Researcher: The target is a bacterial isochorismatase hydrolase: MLDLDNTALVVIDVQGKLAELMHQKESLFENLARLIQGAQILEMPIILTEQYPKGLGRTIDALSSLMPAVTPVEKITFSCCANPDFSEVLRGLHRKQLLVCGIETHICVYQTTMDLLTAGYEVHIVSDAVSSRSAHNKQLGLERMKSAGAVLTGTEMALFELLHIAQGEKFKQISKLVK

The starting nanobody is: QVQLVESGGGLVQAGGSLRLSCAVSGRTFHLLAMGWFRQAPGKEREFVAGIMPKDGSTYVADSAKGRFTISRDNAKNSVYLQMDSLKPEDTALYYCAAVYVGLVSWGFRESKYQYWGQGTQVTVSS

Co-folded model of the target and the binder:
Amino acid sequence: MLDLDNTALVVIDVQGKLAELMHQKESLFENLARLIQGAQILEMPIILTEQYPKGLGRTIDALSSLMPAVTPVEKITFSCCANPDFSEVLRGLHRKQLLVCGIETHICVYQTTMDLLTAGYEVHIVSDAVSSRSAHNKQLGLERMKSAGAVLTGTEMALFELLHIAQGEKFKQISKLVK
Amino acid sequence: QVQLVESGGGLVQAGGSLRLSCAVSGRTFHLLAMGWFRQAPGKEREFVAGIMPKDGSTYVADSAKGRFTISRDNAKNSVYLQMDSLKPEDTALYYCAAVYVGLVSWGFRESKYQYWGQGTQVTVSS
């Protein structure tokens, strides 16, 4: 199970017009916002990436406004792990459990997950907070990552797994997010 | 790997000034929130000042407001603490610290910082 002191959130490439083309984009954006806010409430580290932002734009405002202190790691590689800045940031967190979300499920999310698994991380794919331009490609990405040893989870499932207990201020705040 | 090396400490008379420097190695300086902490003899380590990487916003502890200024130089991978109007109670070992993923509330909390220097001594004589 996820341990809050050993978990970080990786938010991959939710940028510009490409984000607007995602399968089920409305629920995707809602779940991404819930997951990011939940991570902030739980004081869990967030690594944010952007693919070639000069060409693809920045992280959508609905999400970047929730992460005002987070500087994105800019990359041109599909796998985040192939970017040396990402690798240095991730190593410095000393966290072995990763919640992974963002776009596209079958490209950057997929290739990052494969590299993370090879590097020995426990990877949890937040399946309602990843997407692709088509449902088919999303499903292919999820199946490949699961077959490689990634764990599939959901936004509410992951947040409650990190809480462990139904009491306290953090529980109240997380419960409001997922209602 | 990120490493932090402080310099610029020393002995100074009350009312004087010092400028502390922190050299940051590694490739990710532009992603790091930076902070200065201090520990006086017999006291707990306390936050002095912090600076964010994204917008360069600065935060200074109440005990140092108006006297201390934090700045960063991304070209030199360095962070500075300009200390003016020094008082004997400013005598402490001063540490540079760094963290990725800085919430504003994280910038004040020692337990959130990932990297620490070995410290530089500041002594303010009466």
């Amino acid at each position: 199970m996820l341990d809050l002191d050993n978990t970080a959130l990786v938010v991959i490439d939710v940028q510009g017009k490409l984000a607007e083309l995602m399968h089920q984009k409305e629920s995707l954006f809602e779940n991404l916002a819930r997951l990011i806010q939940g991570a902030q409430i739980l004081e869990m580290p967030i690594i944010l990436t952007e693919q070639y932002p000069k060409g693809l734009g920045r992280t959508i405002d609905a999400l970047s406004s929730l992460m005002p202190a987070v500087t994105p790691v800019e990359k041109i590689t599909f796998s985040c792990c192939a970017n040396p800045d990402f690798s240095e940031v991730l190593r410095g967190l000393h966290r072995k459990q990763l919640l992974v979300c963002g776009i596209e499920t079958h490209i950057c999310v997929y290739q990052t997950t494969m590299d993370l698994l090879t590097a020995g991380y426990e990877v949890h794919i937040v399946s309602d907070a990843v997407s692709s331009r088509s449902a088919h490609n999303k499903q292919l990405g999820l199946e490949r990552m699961k077959s490689a040893g990634a764990v599939l989870t959901g936004t509410e499932m992951a947040l409650f797994e990190l809480l462990h207990i139904a009491q306290g201020e953090k529980f109240k705040q997380i419960s409001k997010l997922v209602k | 790997q990120v490493q932090l090396v402080e310099s610029g400490g020393g002995l100074v008379q009350a009312g004087g000034s010092l400028r502390l420097s922190c050299a940051v190695s590694g490739r990710t300086f532009h992603l790091l929130a930076m902070g200065w902490f201090r520990q006086a003899p017999g006291k707990e380590r306390e936050f002095v000042a912090g600076i964010m990487p994204k917008d360069g916003s600065t935060y200074v502890a109440d005990s140092a407001k108006g006297r201390f200024t934090i700045s960063r130089d991304n070209a030199k991978n360095s962070v500075y603490l300009q200390m003016d109007s020094l008082k004997p109670e400013d005598t402490a070992l001063y540490y540079c610290a760094a963290v990725y993923v800085g919430l504003v509330s994280w910038g004040f909390r020692e337990s959130k910082y990932q990297y620490w220097g070995q410290g530089t001594q500041v002594t303010v004589s009466s």

Numbering sequentially along each chain, how does it sit?

Modeller: All structures and outcomes here are computed, not measured. In CDR1, Arg27 and Thr28 meet the target's helix around Asp85, and Leu31 rests on target Thr71. In CDR3, Tyr100 lies against target Ile47 and Val89, Trp106 covers target Glu43 to Pro45, and Arg109 and Lys112 form salt bridges with that glutamate.

Researcher: Is the variant with serine in place of Leu31 a weaker or stronger partner?

Modeller: Much weaker, by prediction. No reliable pose emerges, possibly because small, polar serine cannot replace leucine's packing against target Thr71.

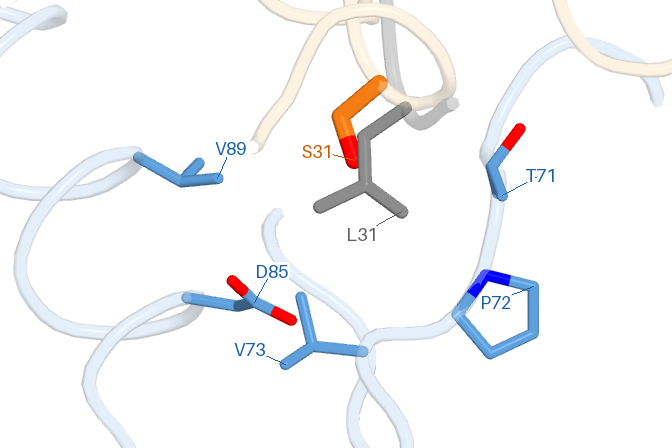
Serine (orange) in place of Leu31 (gray), with target residues including Thr71 and Val73 in blue. Here and below, any dashes link polar atoms that lie close in one sampled model; only those that persist from model to model count as bonds in the text.

Researcher: Does tyrosine in place of Gln114 reduce affinity?

Modeller: Yes, predicted affinity falls sharply. Glutamine hydrogen-bonds to the backbone of target Gly92. A rigid ring may not manage that, though the variant's placement is too uncertain to tell.

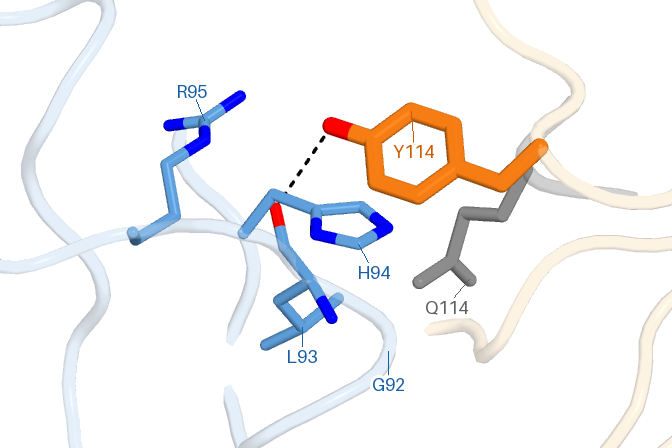
Tyrosine in place of Gln114, near target Gly92 and Leu93.

Researcher: Does isoleucine in place of Thr28 help or hurt?

Modeller: It helps predicted binding and becomes the baseline. Isoleucine keeps threonine's contacts with target Asp85 and Glu88 and adds Val89. That nonpolar contact plausibly outweighs binder Trp106 losing target Met44.

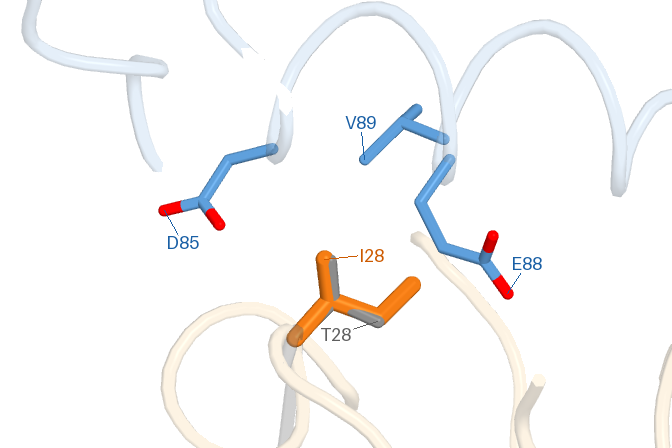
Isoleucine in place of Thr28, near target Asp85, Glu88 and Val89.

Researcher: Give a verdict on alanine in place of Ile28: tighter, looser or the same?

Modeller: Far looser, as modelled. Alanine only grazes target Asp85, apparently too short to reach Glu88 and Val89. Binder Val2 and Tyr100 also lose hydrogen bonds.

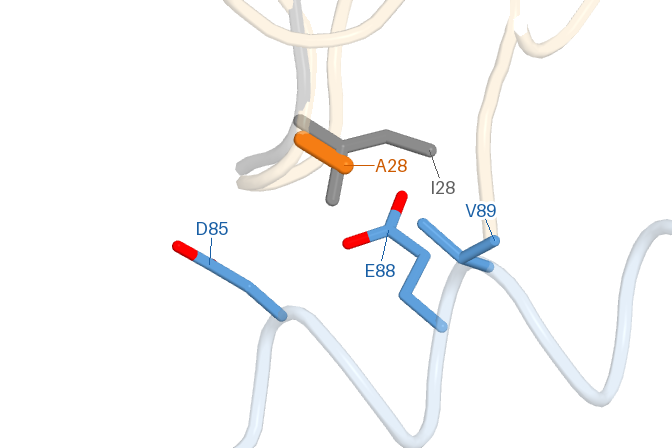
Alanine in place of Ile28, near target Asp85, Glu88 and Val89.

Researcher: Would you expect tyrosine in place of Ile28 to help engagement?

Modeller: No, it is expected to hinder it greatly. The binder has no dependable placement; perhaps the ring is too bulky where isoleucine fits against the target helix.

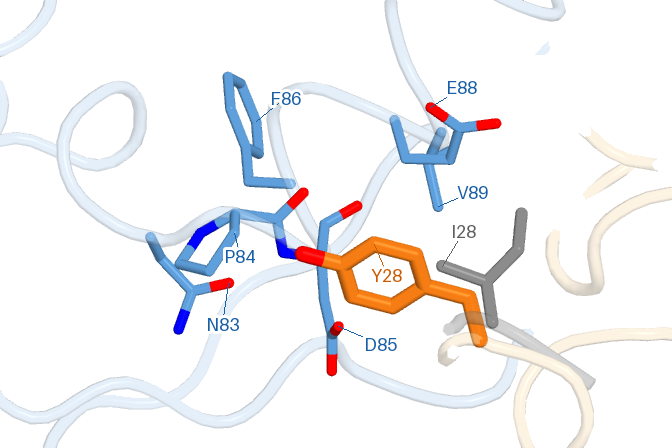
Tyrosine in place of Ile28, overlaid on the baseline pose near target Asp85, Glu88 and Val89.

Researcher: Is phenylalanine in place of Leu103 harmful or helpful?

Modeller: Neither; roughly neutral in the prediction, so leucine stays. Leucine brushes target Ala69, while phenylalanine also skims Gln40 and Met44, seemingly too lightly to matter.

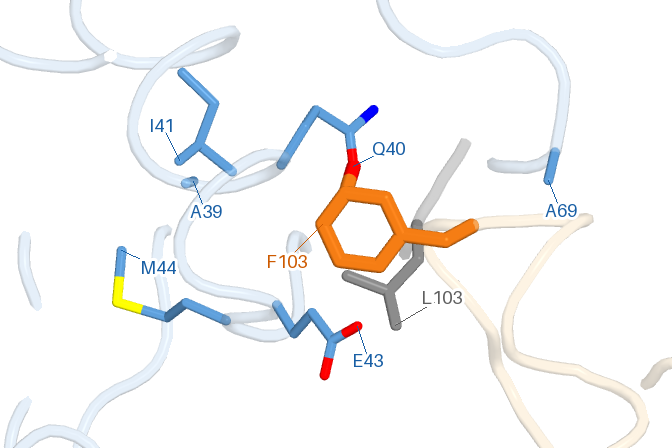
Phenylalanine in place of Leu103, near target Gln40, Met44 and Ala69.

Researcher: Does isoleucine in place of Leu31 make a weaker or stronger partner?

Modeller: Weaker, the prediction suggests. Both residues rest on target Thr71, and binder Tyr100 even gains a hydrogen bond to the target's Leu48 backbone, so the contacts don't explain the decline.

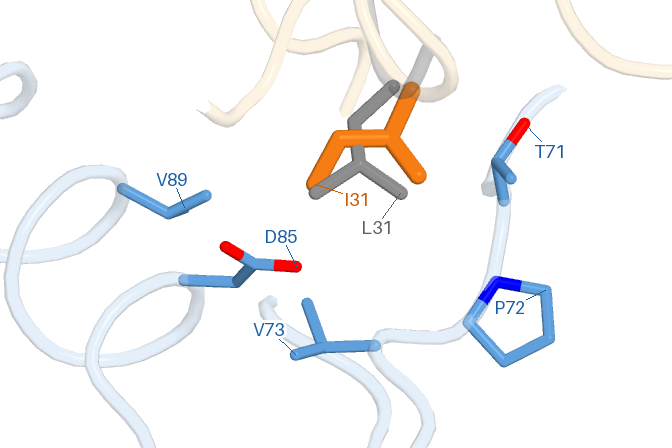
Isoleucine in place of Leu31, near target Thr71 and Val73.

Researcher: Do arginine in place of Tyr100 and isoleucine in place of Leu103 together reduce affinity?

Modeller: Yes, computed affinity drops steeply, with no trustworthy pose. Tyr100 had packed against target Ile47, Val70 and Val89 and hydrogen-bonded to Thr71's backbone. A charge may suit that greasy patch poorly, but neither swap is isolated.

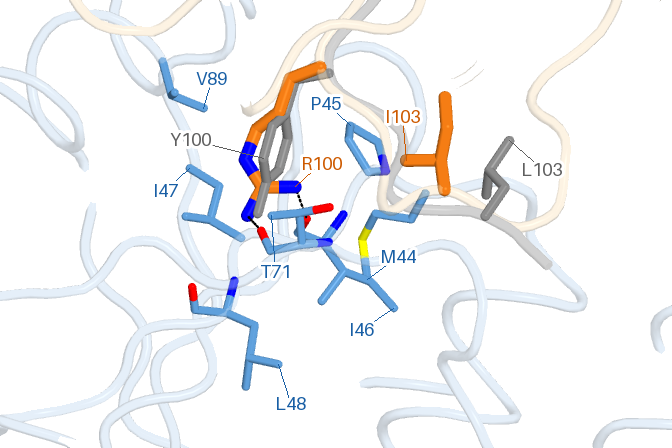
Arginine in place of Tyr100 and isoleucine in place of Leu103, with target Met44, Ile47 and Val89.

Researcher: On the Ile28 baseline, does serine in place of Leu31 help or hurt?

Modeller: It again hurts predicted binding badly. Serine hardly reaches target Thr71, and binder Tyr100 loses its bond to that residue's backbone. New hydrogen bonds to target Ile46 and Glu88 apparently cannot compensate.

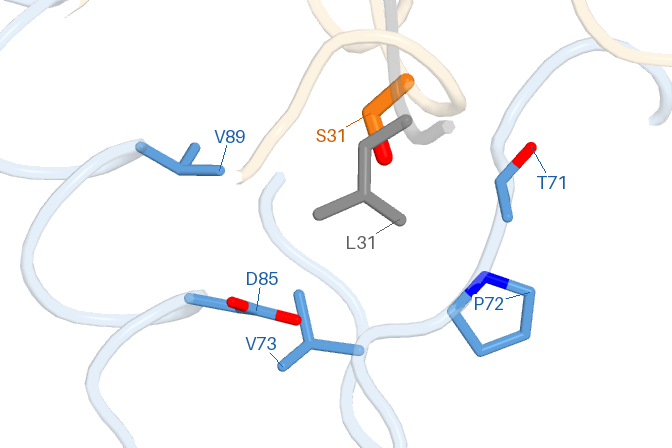
Serine in place of Leu31, near target Thr71, Pro72 and Val73.

Researcher: Your verdict on tyrosine in place of Lys112: tighter, looser or the same?

Modeller: About the same, as computed, so lysine stays. Its packing and salt bridge with target Glu43 give way to a hydrogen bond, while binder Tyr100 gains one to the target's Leu48 backbone. The trade may be even.

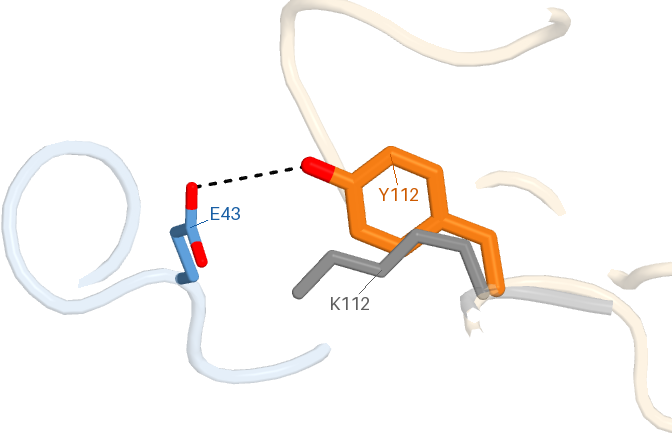
Tyrosine in place of Lys112, near target Glu43.

Researcher: Would you expect threonine in place of His30, with leucine in place of Tyr100, to help?

Modeller: No, modelled engagement suffers severely, leaving no convincing pose. His30 had hydrogen-bonded to target Asp85, and leucine lacks tyrosine's ring and hydroxyl for the target patch around Ile47 and Thr71. Either swap, or both, could be responsible.

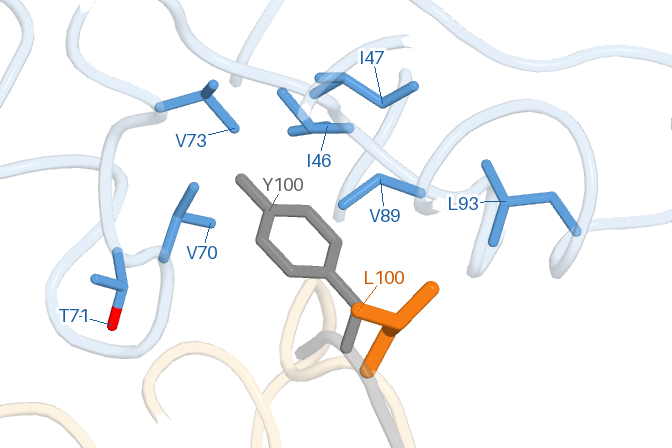
Leucine in place of Tyr100, near target Ile47, Thr71 and Val89.

Researcher: Is glutamate in place of Arg27 harmful or helpful?

Modeller: Very harmful to the predicted complex. Arginine lies against target Pro84 and Glu88 and pairs with Asp85. Glutamate scarcely meets Asp85, probably repelled by this acidic helix. Binder Gln114 also loses its bond to target Gly92.

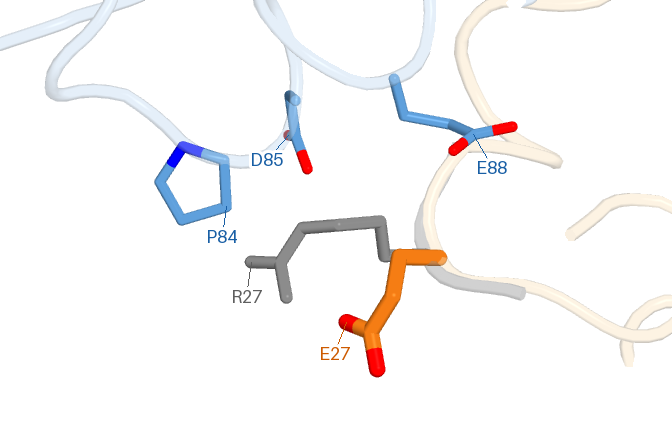
Glutamate in place of Arg27, near target Pro84, Asp85 and Glu88.

Researcher: Is the variant with valine in place of Gly102 weaker or stronger?

Modeller: Stronger, by prediction, and it becomes the baseline. Glycine had no consistent contact, whereas valine nestles against target Ile46 and Val70, plausibly covering unused hydrophobic surface. Binder Val2, Leu103 and Trp106 also gain packing, though Met52 leaves target Ala69.

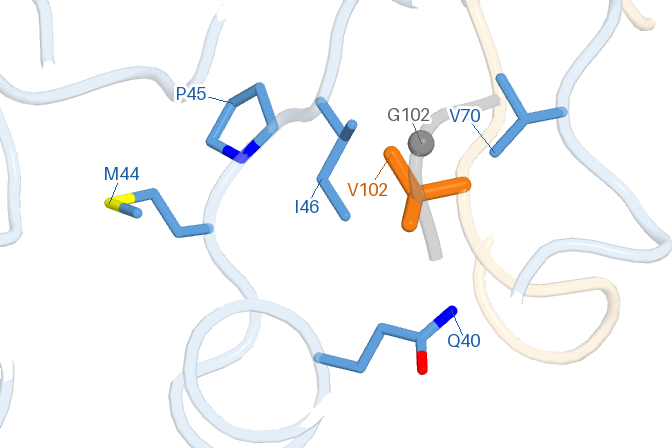
Valine in place of Gly102, near target Ile46 and Val70.

Researcher: Does leucine in place of Ile28 reduce affinity?

Modeller: Yes, modelled affinity decreases greatly. Leucine keeps target Asp85 and Glu88 but misses Val89, and binder Val2 and Arg27 lose their hold on target Glu88. The two side chains are isomers, so shape seems decisive.

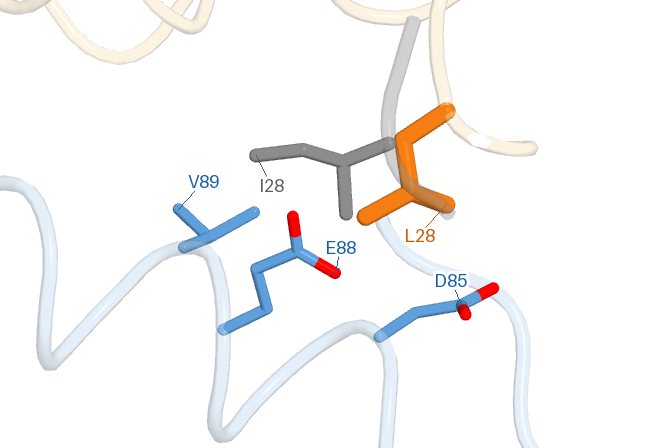
Leucine in place of Ile28, near target Asp85, Glu88 and Val89.

Researcher: Do alanine in place of Val104 and leucine in place of Gly107 help or hurt?

Modeller: They help in the prediction, and both join the baseline. Position 104 still just brushes target Ala69, and 107 has no stable target contact before or after. Binder Met52 regains Ala69, which could reflect altered loop shape, but neither swap can be credited alone.

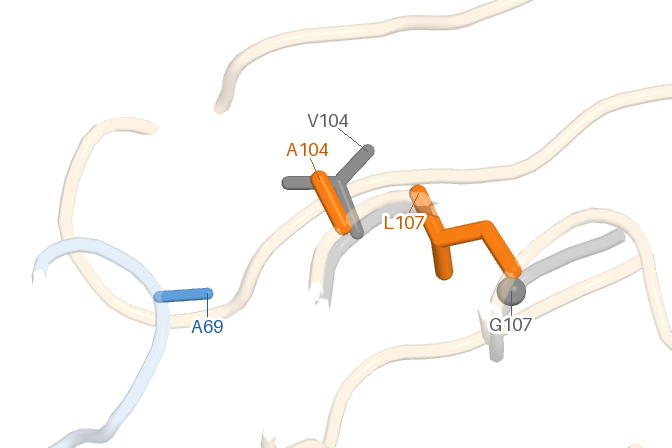
Alanine in place of Val104 and leucine in place of Gly107, with target Ala69.

Researcher: Tyrosine in place of Leu31, plus leucine in place of Tyr115: tighter, looser or the same?

Modeller: Much looser, as computed. Tyr31 keeps target Thr71 and adds Val73, Asp85 and Val89, hydrogen-bonding to the aspartate. However, binder position 115 lets go of target Gly92, and binder Val2 and Gln114 lose hydrogen bonds. Those losses may dominate, though the swaps' effects cannot be separated.

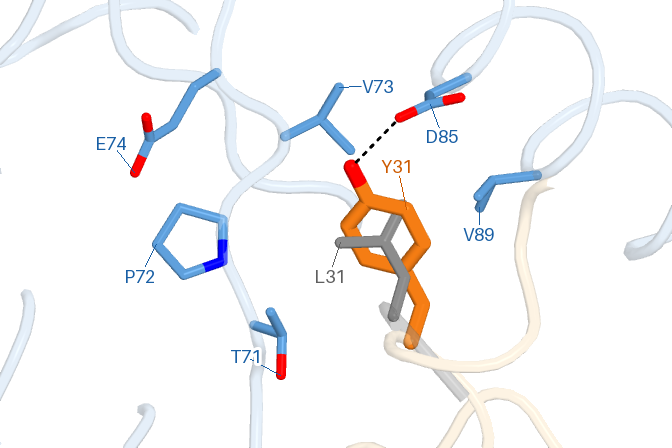
Tyrosine in place of Leu31, near target Thr71, Val73, Asp85 and Val89.

Researcher: Would you expect tyrosine in place of Arg109 to help engagement?

Modeller: No, predicted engagement seems unaffected, and arginine stays. Tyrosine gives up the salt bridge to target Glu43 without finding another partner, and binder Lys112 loses a bond to that glutamate's backbone. Those contacts appear dispensable.

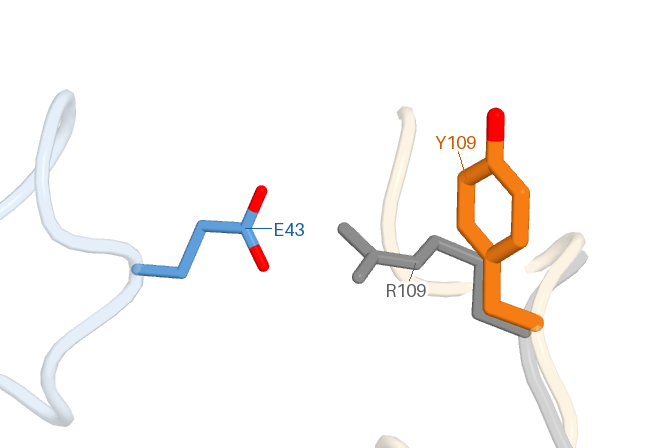
Tyrosine in place of Arg109, near target Glu43.

Researcher: Which design is best overall?

Modeller: The one carrying Ile28, Val102, Ala104 and Leu107, predicted to bind far better than the start, with a confidently modelled interface: QVQLVESGGGLVQAGGSLRLSCAVSGRIFHLLAMGWFRQAPGKEREFVAGIMPKDGSTYVADSAKGRFTISRDNAKNSVYLQMDSLKPEDTALYYCAAVYVVLASWLFRESKYQYWGQGTQVTVSS

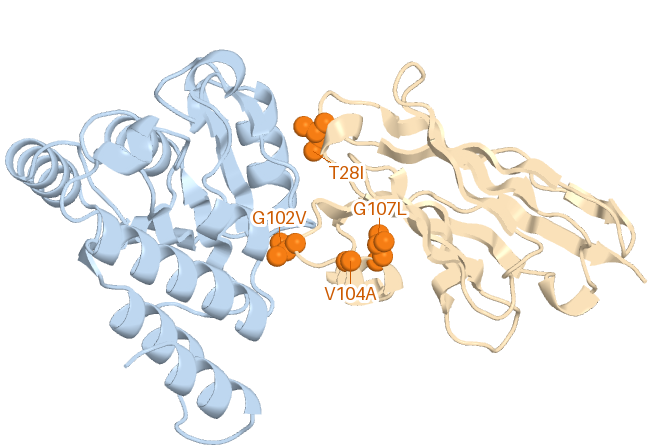
The final complex, with the target pale blue, the binder pale orange and side chains changed from the start as orange spheres.

Researcher: What does this target want from a binder?

Modeller: The predictions favor closely fitted nonpolar side chains: binder Ile28 reaching target Val89, Leu31 on target Thr71, and Val102 against target Ile46 and, in the final pose, Pro45. They favor keeping positive Arg27 beside the target's acidic helix, Gln114 bonded to target Gly92, and probably aromatic Tyr100 on the hydrophobic patch. Binder Ala104 and Leu107 are favored as a pair, while positions 103, 109 and 112 each tolerate an aromatic swap.

They argue against negative charge at binder position 27; alanine, leucine or tyrosine at 28; serine or isoleucine at 31; and tyrosine at 114. At 28 and 31, even exchanging leucine and isoleucine costs predicted binding, so hydrophobicity seems to need a matching shape.